# Changing a nanobody one residue at a time against a bacterial attachment protein

The target is a bacterial protein described as required for attachment to host cells, and the sequence here may be just one domain of it. The site spans an arginine-rich stretch of strands and loops, plus the end of a neighbouring helix.

Target sequence: MPRRRVWIVVTDGARVRHFRAWYDPDGGHVIRPVREEVYDPARRKGEELLADRPGRTQNRSHDMGRHAMEPDTDPKRVEKERFARHVAEDLREAFVAGEFNELALVAAPKTLGDLRAALDDRLRGLVKVEVAKDLTTLSDTELEAELRPLIWPQLAE

Starting nanobody (VHH, 119 residues): QVQLVESGGGLVQAGGSLRLSCAASGSINGDTIMGWYRQAPGKQRELVAAISDSGTANYADSVKGRFTISRDNAKNTVYLQMNSLKPGDTAVYYCNLRIYGDDDVDPYWGQGTQVTVSS

Computed backbone of the complex, before any changes:
């Protein structure tokens, strides 16, 4: 069996924190942060202008001076879906680079659904742990304590 | 210190094949991932394929089905068999070696070998 190389994604749809977890012969069961990213509206505006824009552009005439928007075209919802696709592409790159063979996803249910929808079938098949909680604001120490029993349930004390 | 030496590049007609080799020398400790990157003129370096010390291989979509990465751990050597080559595969190919889980050690790179695919 290949050694487990777990990649952990903790996100709220605007911030993502990435961790690795593995067994090191010298260091034991290790969880380490890899990187984190926070939504950047300026870069996302540029991406919308340059990328394929098949979605609806907000129609000012439909708005009629109101801020009402159709639920399916909510700008915050659209941005969260775009962020999930961005995260999925990052995971795809890490996978091709050999960084992991197992995924753990940690996010509130709606964000978790966005991530699963954005993952291709291969990556989706690597998801072995899902936690339907937004843990994005925990410190590294607190987050590791939450994640450890989920990654290695057999080691609970 | 680890040194990487690539070989096997050259000029080939479209549809042809080449096999790249990269030998690693020096002290190598820990779990390693070896791979191939390429850089075409005016483009950013891109990952082509990677292989773990257990033999698990992954490929960029642009080369799946045409390229095969393999590894001989006894020789610390990684290979890239490139079939059905296209002019768009023209690039300098770089060998890469990383130690998994050790972010304090920068990846090792070879000096590169040129692959040119003529139409």
């Amino acid at each position: 069996m290949p050694r487990r190389r777990v990649w952990i994604v903790v996100t709220d749809g605007a911030r993502v924190r990435h961790f690795r977890a593995w067994y090191d012969p010298d260091g034991g069961h290790v969880i380490r942060p890899v990187r984190e990213e926070v939504y950047d509206p300026a870069r996302r505006k540029g991406e919308e202008l340059l990328a394929d824009r098949p979605g609806r552009t907000q129609n000012r005439s439909h708005d009629m001076g109101r801020h009402a928007m159709e639920p399916d075209t909510d700008p915050k919802r659209v941005e969260k879906e775009r962020f999930a696709r961005h995260v999925a592409e990052d995971l795809r790159e890490a996978f091709v680079a050999g960084e992991f063979n197992e995924l753990a996803l940690v996010a509130a249910p709606k964000t978790l659904g966005d991530l699963r929808a954005a993952l291709d079938d291969r990556l989706r098949g690597l998801v072995k742990v899902e936690v339907a909680k937004d843990l994005t604001t925990l410190s590294d120490t607190e987050l590791e304590a939450e994640l450890r029993p989920l990654i290695w349930p057999q080691l609970a004390e | 210190q680890v040194q990487l030496v690539e070989s096997g590049g050259g000029l080939v007609q479209a549809g042809g094949s080449l096999r790249l080799s990269c030998a690693a020398s020096g002290s190598i400790n820990g779990d390693t991932i070896m791979g191939w990157y390429r850089q075409a003129p005016g483009k950013q370096r891109e990952l082509v394929a990677a292989i773990s010390d257990s033999g698990t291989a992954n490929y960029a979509d642009s080369v799946k089905g045409r390229f095969t990465i393999s590894r001989d751990n006894a020789k610390n050597t990684v290979y890239l068999q490139m079939n059905s080559l296209k002019p768009g595969d023209t690039a300098v190919y770089y060998c890469n070696l990383r130690i998994y889980g050790d972010d304090d050690v920068d990846p090792y790179w070879g000096q590169g070998t040129q692959v040119t695919v003529s139409s």

On the target, R3, R5, R20 and R32 supply positive charge, W22 offers an aromatic surface, and helix residues F95, V96 and A97 lead into a loop carrying G98 and E99. Numbering is sequential along each chain and follows no antibody scheme. All structures and binding effects here are computed, not measured, and may be mistaken. Each round is compared with the working design, meaning the best one so far.

## Round 1: I33F

Binder I33, in CDR1, rests against target R5. Introduced into this binder, I33F is a large predicted setback for binding. The variant has no reliable placement on the target, so its contacts are unknown, but the ring may be too bulky for this spot.

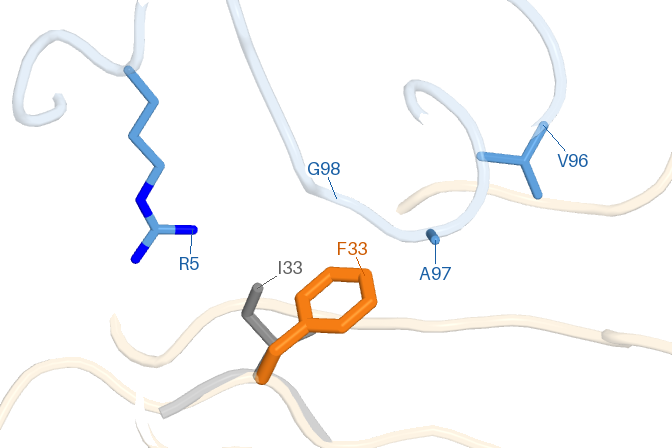
I33F overlaid on the earlier pose, with the old side chain gray, the new one orange and target R5, V96, A97 and G98 blue. Each close-up shows one of several predicted models, with close polar atoms joined by dashes; some don't hold up in repeat predictions, and the text doesn't count them.

## Round 2: D103Y

Binder D103, in CDR3, forms a salt bridge with target R20. Swapping in D103Y is expected to leave a much weaker binder. No convincing complex emerges, plausibly because neutral tyrosine cannot replace the charge pairing.

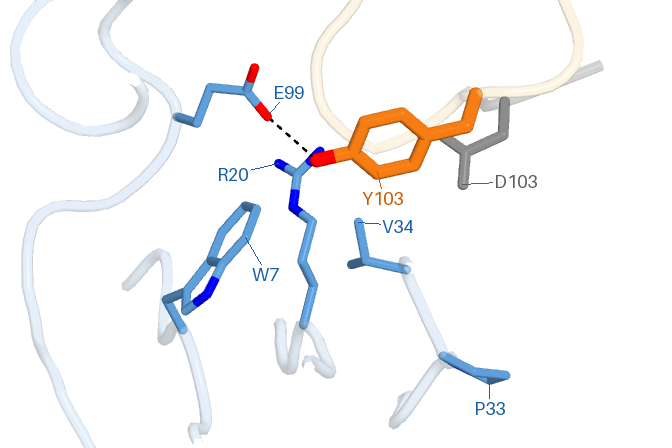
D103Y with target W7, R20, P33, V34 and E99.

## Round 3: I33L

This change replaces the isoleucine lying against target R5 with its isomer. With I33L, the nanobody is predicted to bind far less readily. Its position on the target becomes uncertain. Since size and hydrophobicity hardly change, isoleucine's branching close to the backbone probably matters.

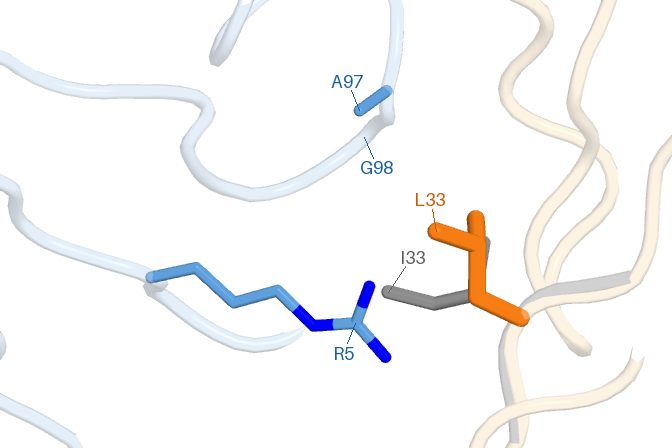
I33L overlaid on the earlier pose, beside target R5, A97 and G98.

## Round 4: D102R

Binder D102, in CDR3, has no lasting contact with the target. Variant D102R is modelled as an improved binder and becomes the working design. The arginine finds no lasting partner either, so direct contacts don't explain the gain. Breaking up the acidic run of binder D102, D103 and D104 might alter the loop's preferred shape.

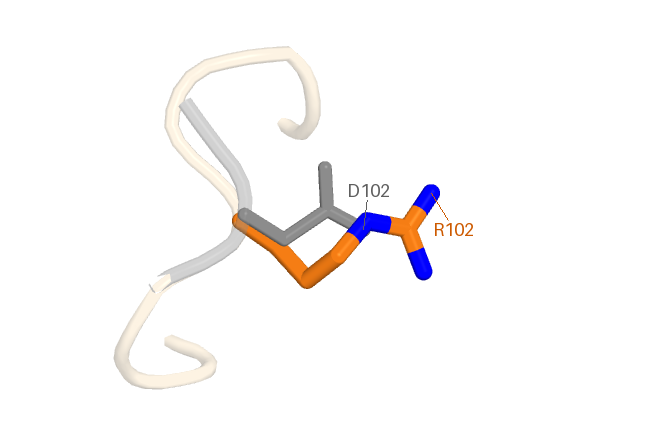
D102R, with no target residue near enough to draw.

## Round 5: G101L

Binder G101, in CDR3, only grazes target R20, W22 and R32. The predicted effect of G101L on affinity is strongly detrimental. No dependable binding mode is found. The loop may need a backbone geometry that favors glycine, or there may be no room for leucine.

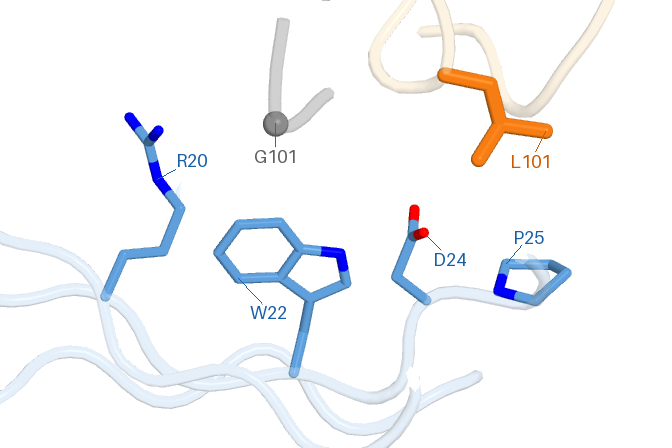
G101L overlaid on the earlier pose, near target R20, W22, D24 and P25.

## Round 6: D31E

Binder D31, in CDR1, lies against target R3 and forms a salt bridge with it. Introducing D31E is a neutral change for predicted binding, so D31 stays. The longer glutamate keeps those contacts and also pairs with target R5. Elsewhere, the backbone of binder G101 gains a hydrogen bond to target R32, while binder I33 loses its packing against R5. These gains and losses may cancel.

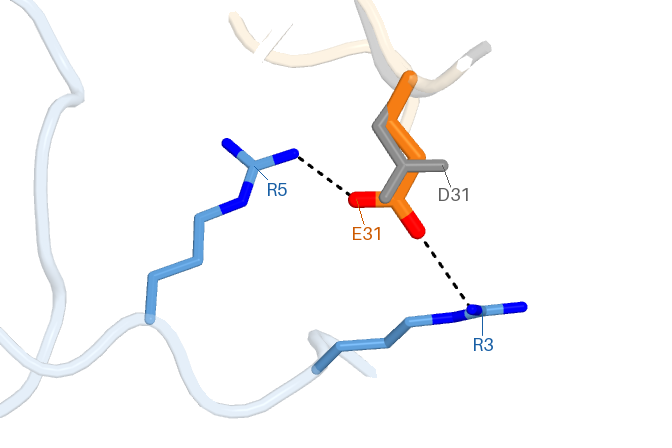
D31E with target R3 and R5.

## Round 7: I33F

In the working design, which now carries D102R, binder I33 touches target R5 and G98. Swapping in I33F should, by the prediction, make a far weaker binder. Again the complex cannot be placed reliably, suggesting that the CDR3 change does nothing to accommodate a ring here.

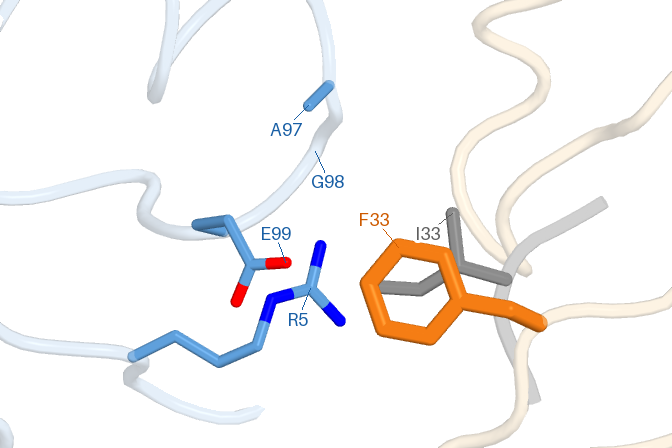
I33F with target R5, A97, G98 and E99.

## Round 8: A57S

Binder A57, in CDR2, makes no consistent target contact. Carrying A57S, the nanobody is predicted to bind less readily. Serine gains no partner, and binder S54 loses its contact with target P2, although the hydrogen bond from binder G101 to target R32 appears. The hydroxyl may shift CDR2 and so act indirectly.

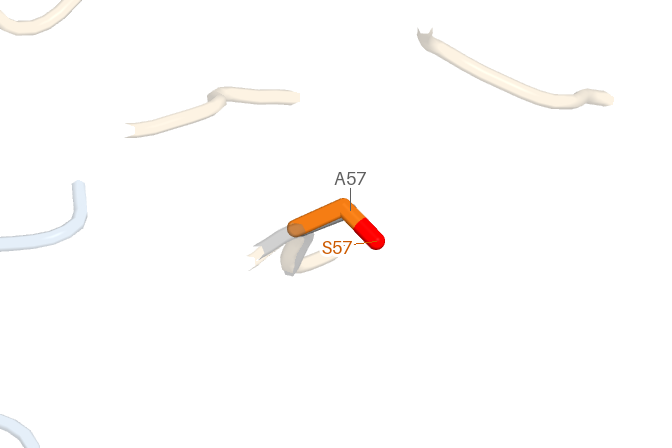
A57S, with no target residue within drawing range.

## Round 9: R98S

Binder R98, in CDR3, hydrogen-bonds to the backbone of target A97 and forms a salt bridge with target E99. Variant R98S is modelled as a compromised binder. Serine keeps neither interaction, presumably being too short. The hydrogen bond from binder G101 to target R32 appears here too, but does not seem to compensate.

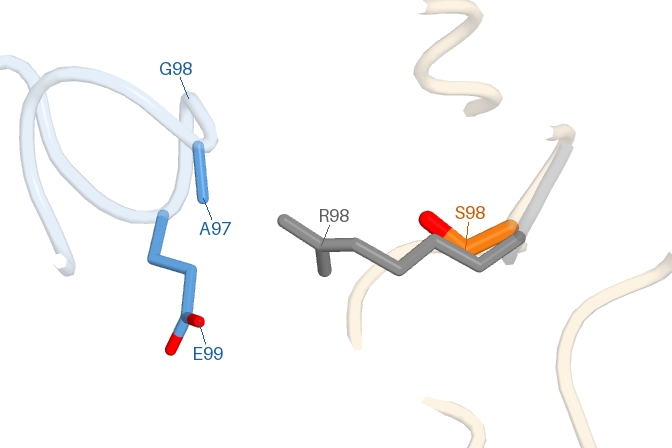
R98S with target A97, G98 and E99.

## Round 10: N58Q

Binder N58, in CDR2, sits against target F95 and V96 and hydrogen-bonds to the F95 backbone. The computed effect of N58Q on affinity is detrimental. Glutamine keeps the packing but loses the hydrogen bond, while binder D53 gains a salt bridge to target R5. The extra methylene probably carries the amide out of position.

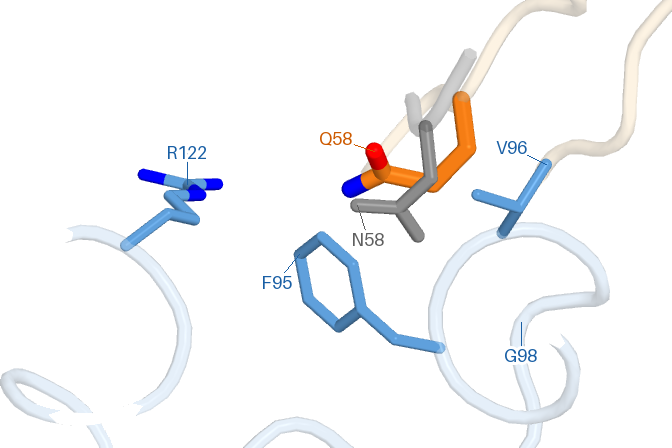
N58Q with target F95, V96, G98 and R122.

## Round 11: N58L

The same asparagine, with its packing and its hydrogen bond to target F95, now becomes leucine. Introduced here, N58L is a major setback for predicted binding. No trustworthy pose results. Leucine is similar in shape but has no polar group, so both changes at this position point to a need for a precisely placed amide.

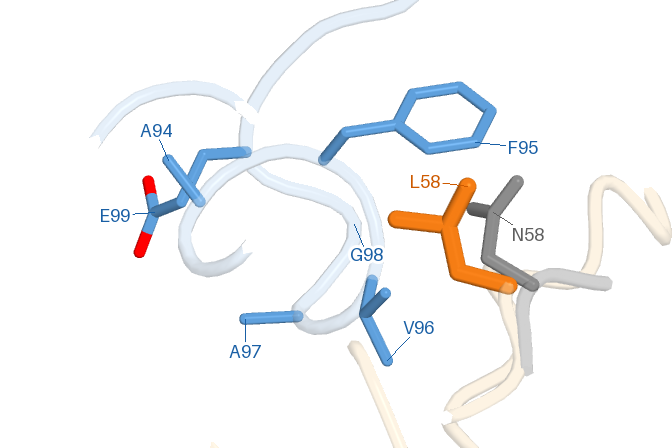
N58L overlaid on the earlier pose, along target A94 through E99.

## Round 12: D103I

Binder D103, the partner of target R20, is changed to a branched hydrophobic residue. Swapping in D103I is predicted to weaken binding greatly. The binding mode is left unresolved. Tyrosine and isoleucine differ in shape but both remove the carboxylate, making lost charge the likeliest shared cause.

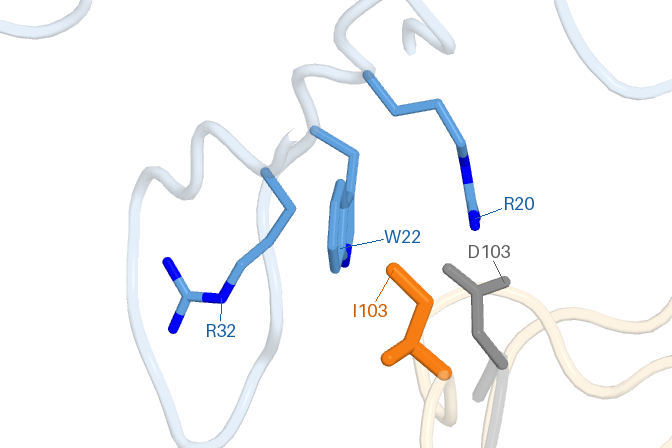
D103I with target R20, W22 and R32.

## Round 13: R98Y

Binder R98, which reaches target E99 and the A97 backbone, becomes aromatic. With R98Y, the nanobody is expected to bind much less readily. It has no well-defined position on the target. Taken with R98S, this suggests that bulk cannot substitute for arginine's reach, charge and hydrogen-bond donors.

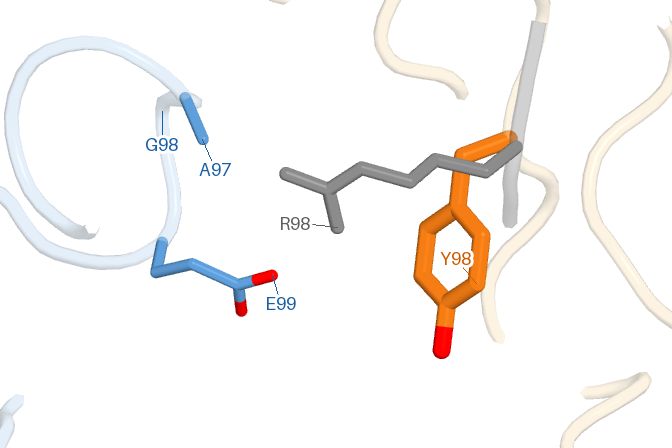
R98Y overlaid on the earlier pose, beside target A97, G98 and E99.

## Round 14: A50I

Binder A50, in CDR2, nestles against target A97. Variant A50I is modelled as a severely compromised binder. Isoleucine still touches A97, but binder L47 loses that contact and binder N58 no longer packs against target F95 and V96. A hydrogen bond also appears between binder N29 and target D26. The larger side chain likely acts as a wedge, lifting its neighbours off the helix.

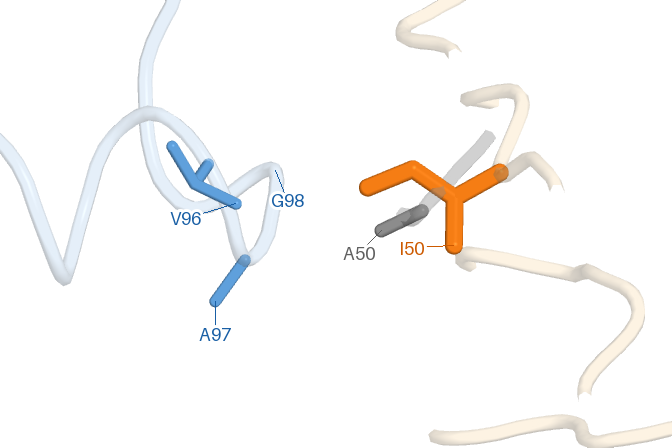
A50I with target V96, A97 and G98.

## Round 15: Y100V

Binder Y100, in CDR3, lies among target R5, R20, W22 and E99. The expected effect of Y100V on affinity is highly detrimental. No credible complex is obtained. Valine probably cannot replace the broad, flat surface that tyrosine offers to arginine and tryptophan side chains.

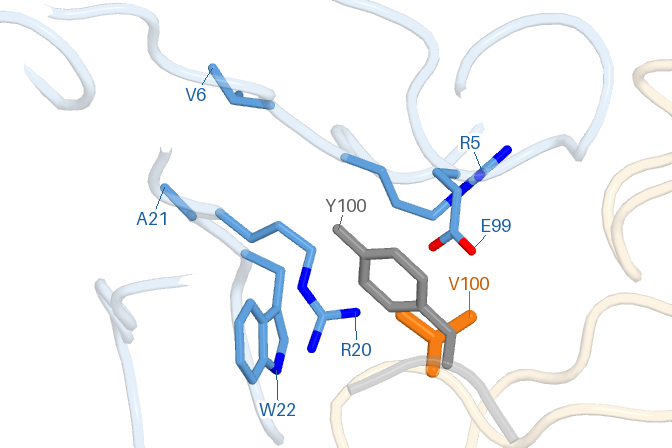
Y100V with target residues including R5, R20, W22 and E99.

## Round 16: D104G

Binder D104, in CDR3, has no persistent target contact. Introduced into this binder, D104G is a predicted improvement for binding, and it is kept. The glycine only brushes target W22 and R32, but contacts shift elsewhere. The backbones of binder G101 and D103 gain hydrogen bonds to target W22 and R32 respectively, and binder D31 gains a salt bridge to target R5.

In exchange, binder R98 loses its salt bridge to target E99, binder N58 its packing against target F95, and binder Y100 its packing against target R20. Glycine's small size and flexibility may let CDR3 settle more closely onto the strands.

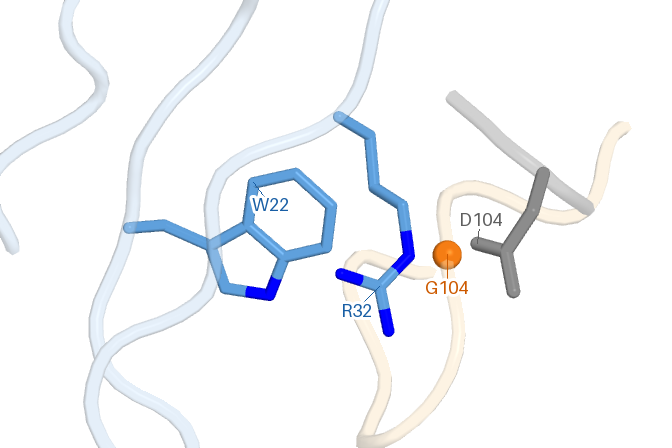
D104G near target W22 and R32, with the old binder overlaid on the new pose.

## The resulting design: D102R+D104G

The best design overall is D102R+D104G. It is predicted to bind far better than the starting nanobody, and its interface is modelled with confidence.

Final sequence: QVQLVESGGGLVQAGGSLRLSCAASGSINGDTIMGWYRQAPGKQRELVAAISDSGTANYADSVKGRFTISRDNAKNTVYLQMNSLKPGDTAVYYCNLRIYGRDGVDPYWGQGTQVTVSS

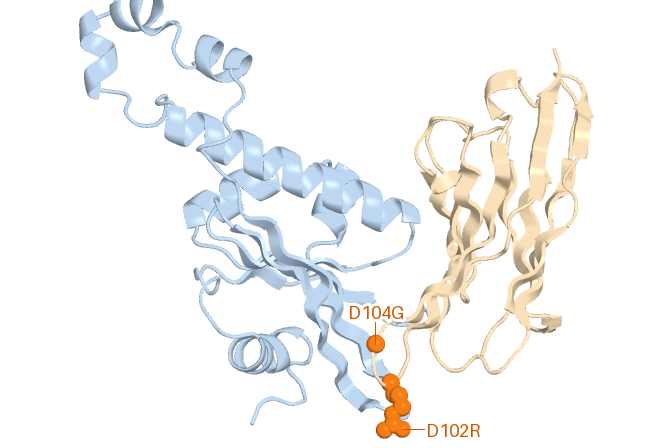
The whole complex, with the target pale blue, the binder pale orange and D102R+D104G marked as orange spheres.

## What this target wants from a binder

Against the target's strands, the predictions favor an aromatic side chain at binder position 100, where tyrosine meets target R5 and W22, followed by glycines at 101 and 104. Arginine is preferred to aspartate at 102 and touches target D26 in the final model. In CDR1, either acidic residue at 31 suits target R3 and R5, while position 33 favors isoleucine over both leucine and phenylalanine.

Around the target's helix end, the predictions favor a small residue at binder position 50 beside framework L47, asparagine at 58, and arginine at 98 to reach the target A97 backbone. Aspartate is likewise favored at 103, near the target's arginines. The final model no longer shows the original salt bridges of binder R98 and D103 or the hydrogen bond of N58, so those preferences come from the earlier designs.

The predictions argue against adding bulk at binder positions 33, 50 or 101, shrinking Y100, or replacing the polar groups at 58, 98 and 103 with hydrophobic ones. They favor exploring CDR3 positions that lack a stable target contact, though A57S in CDR2 shows that a residue without contacts is not always free to change.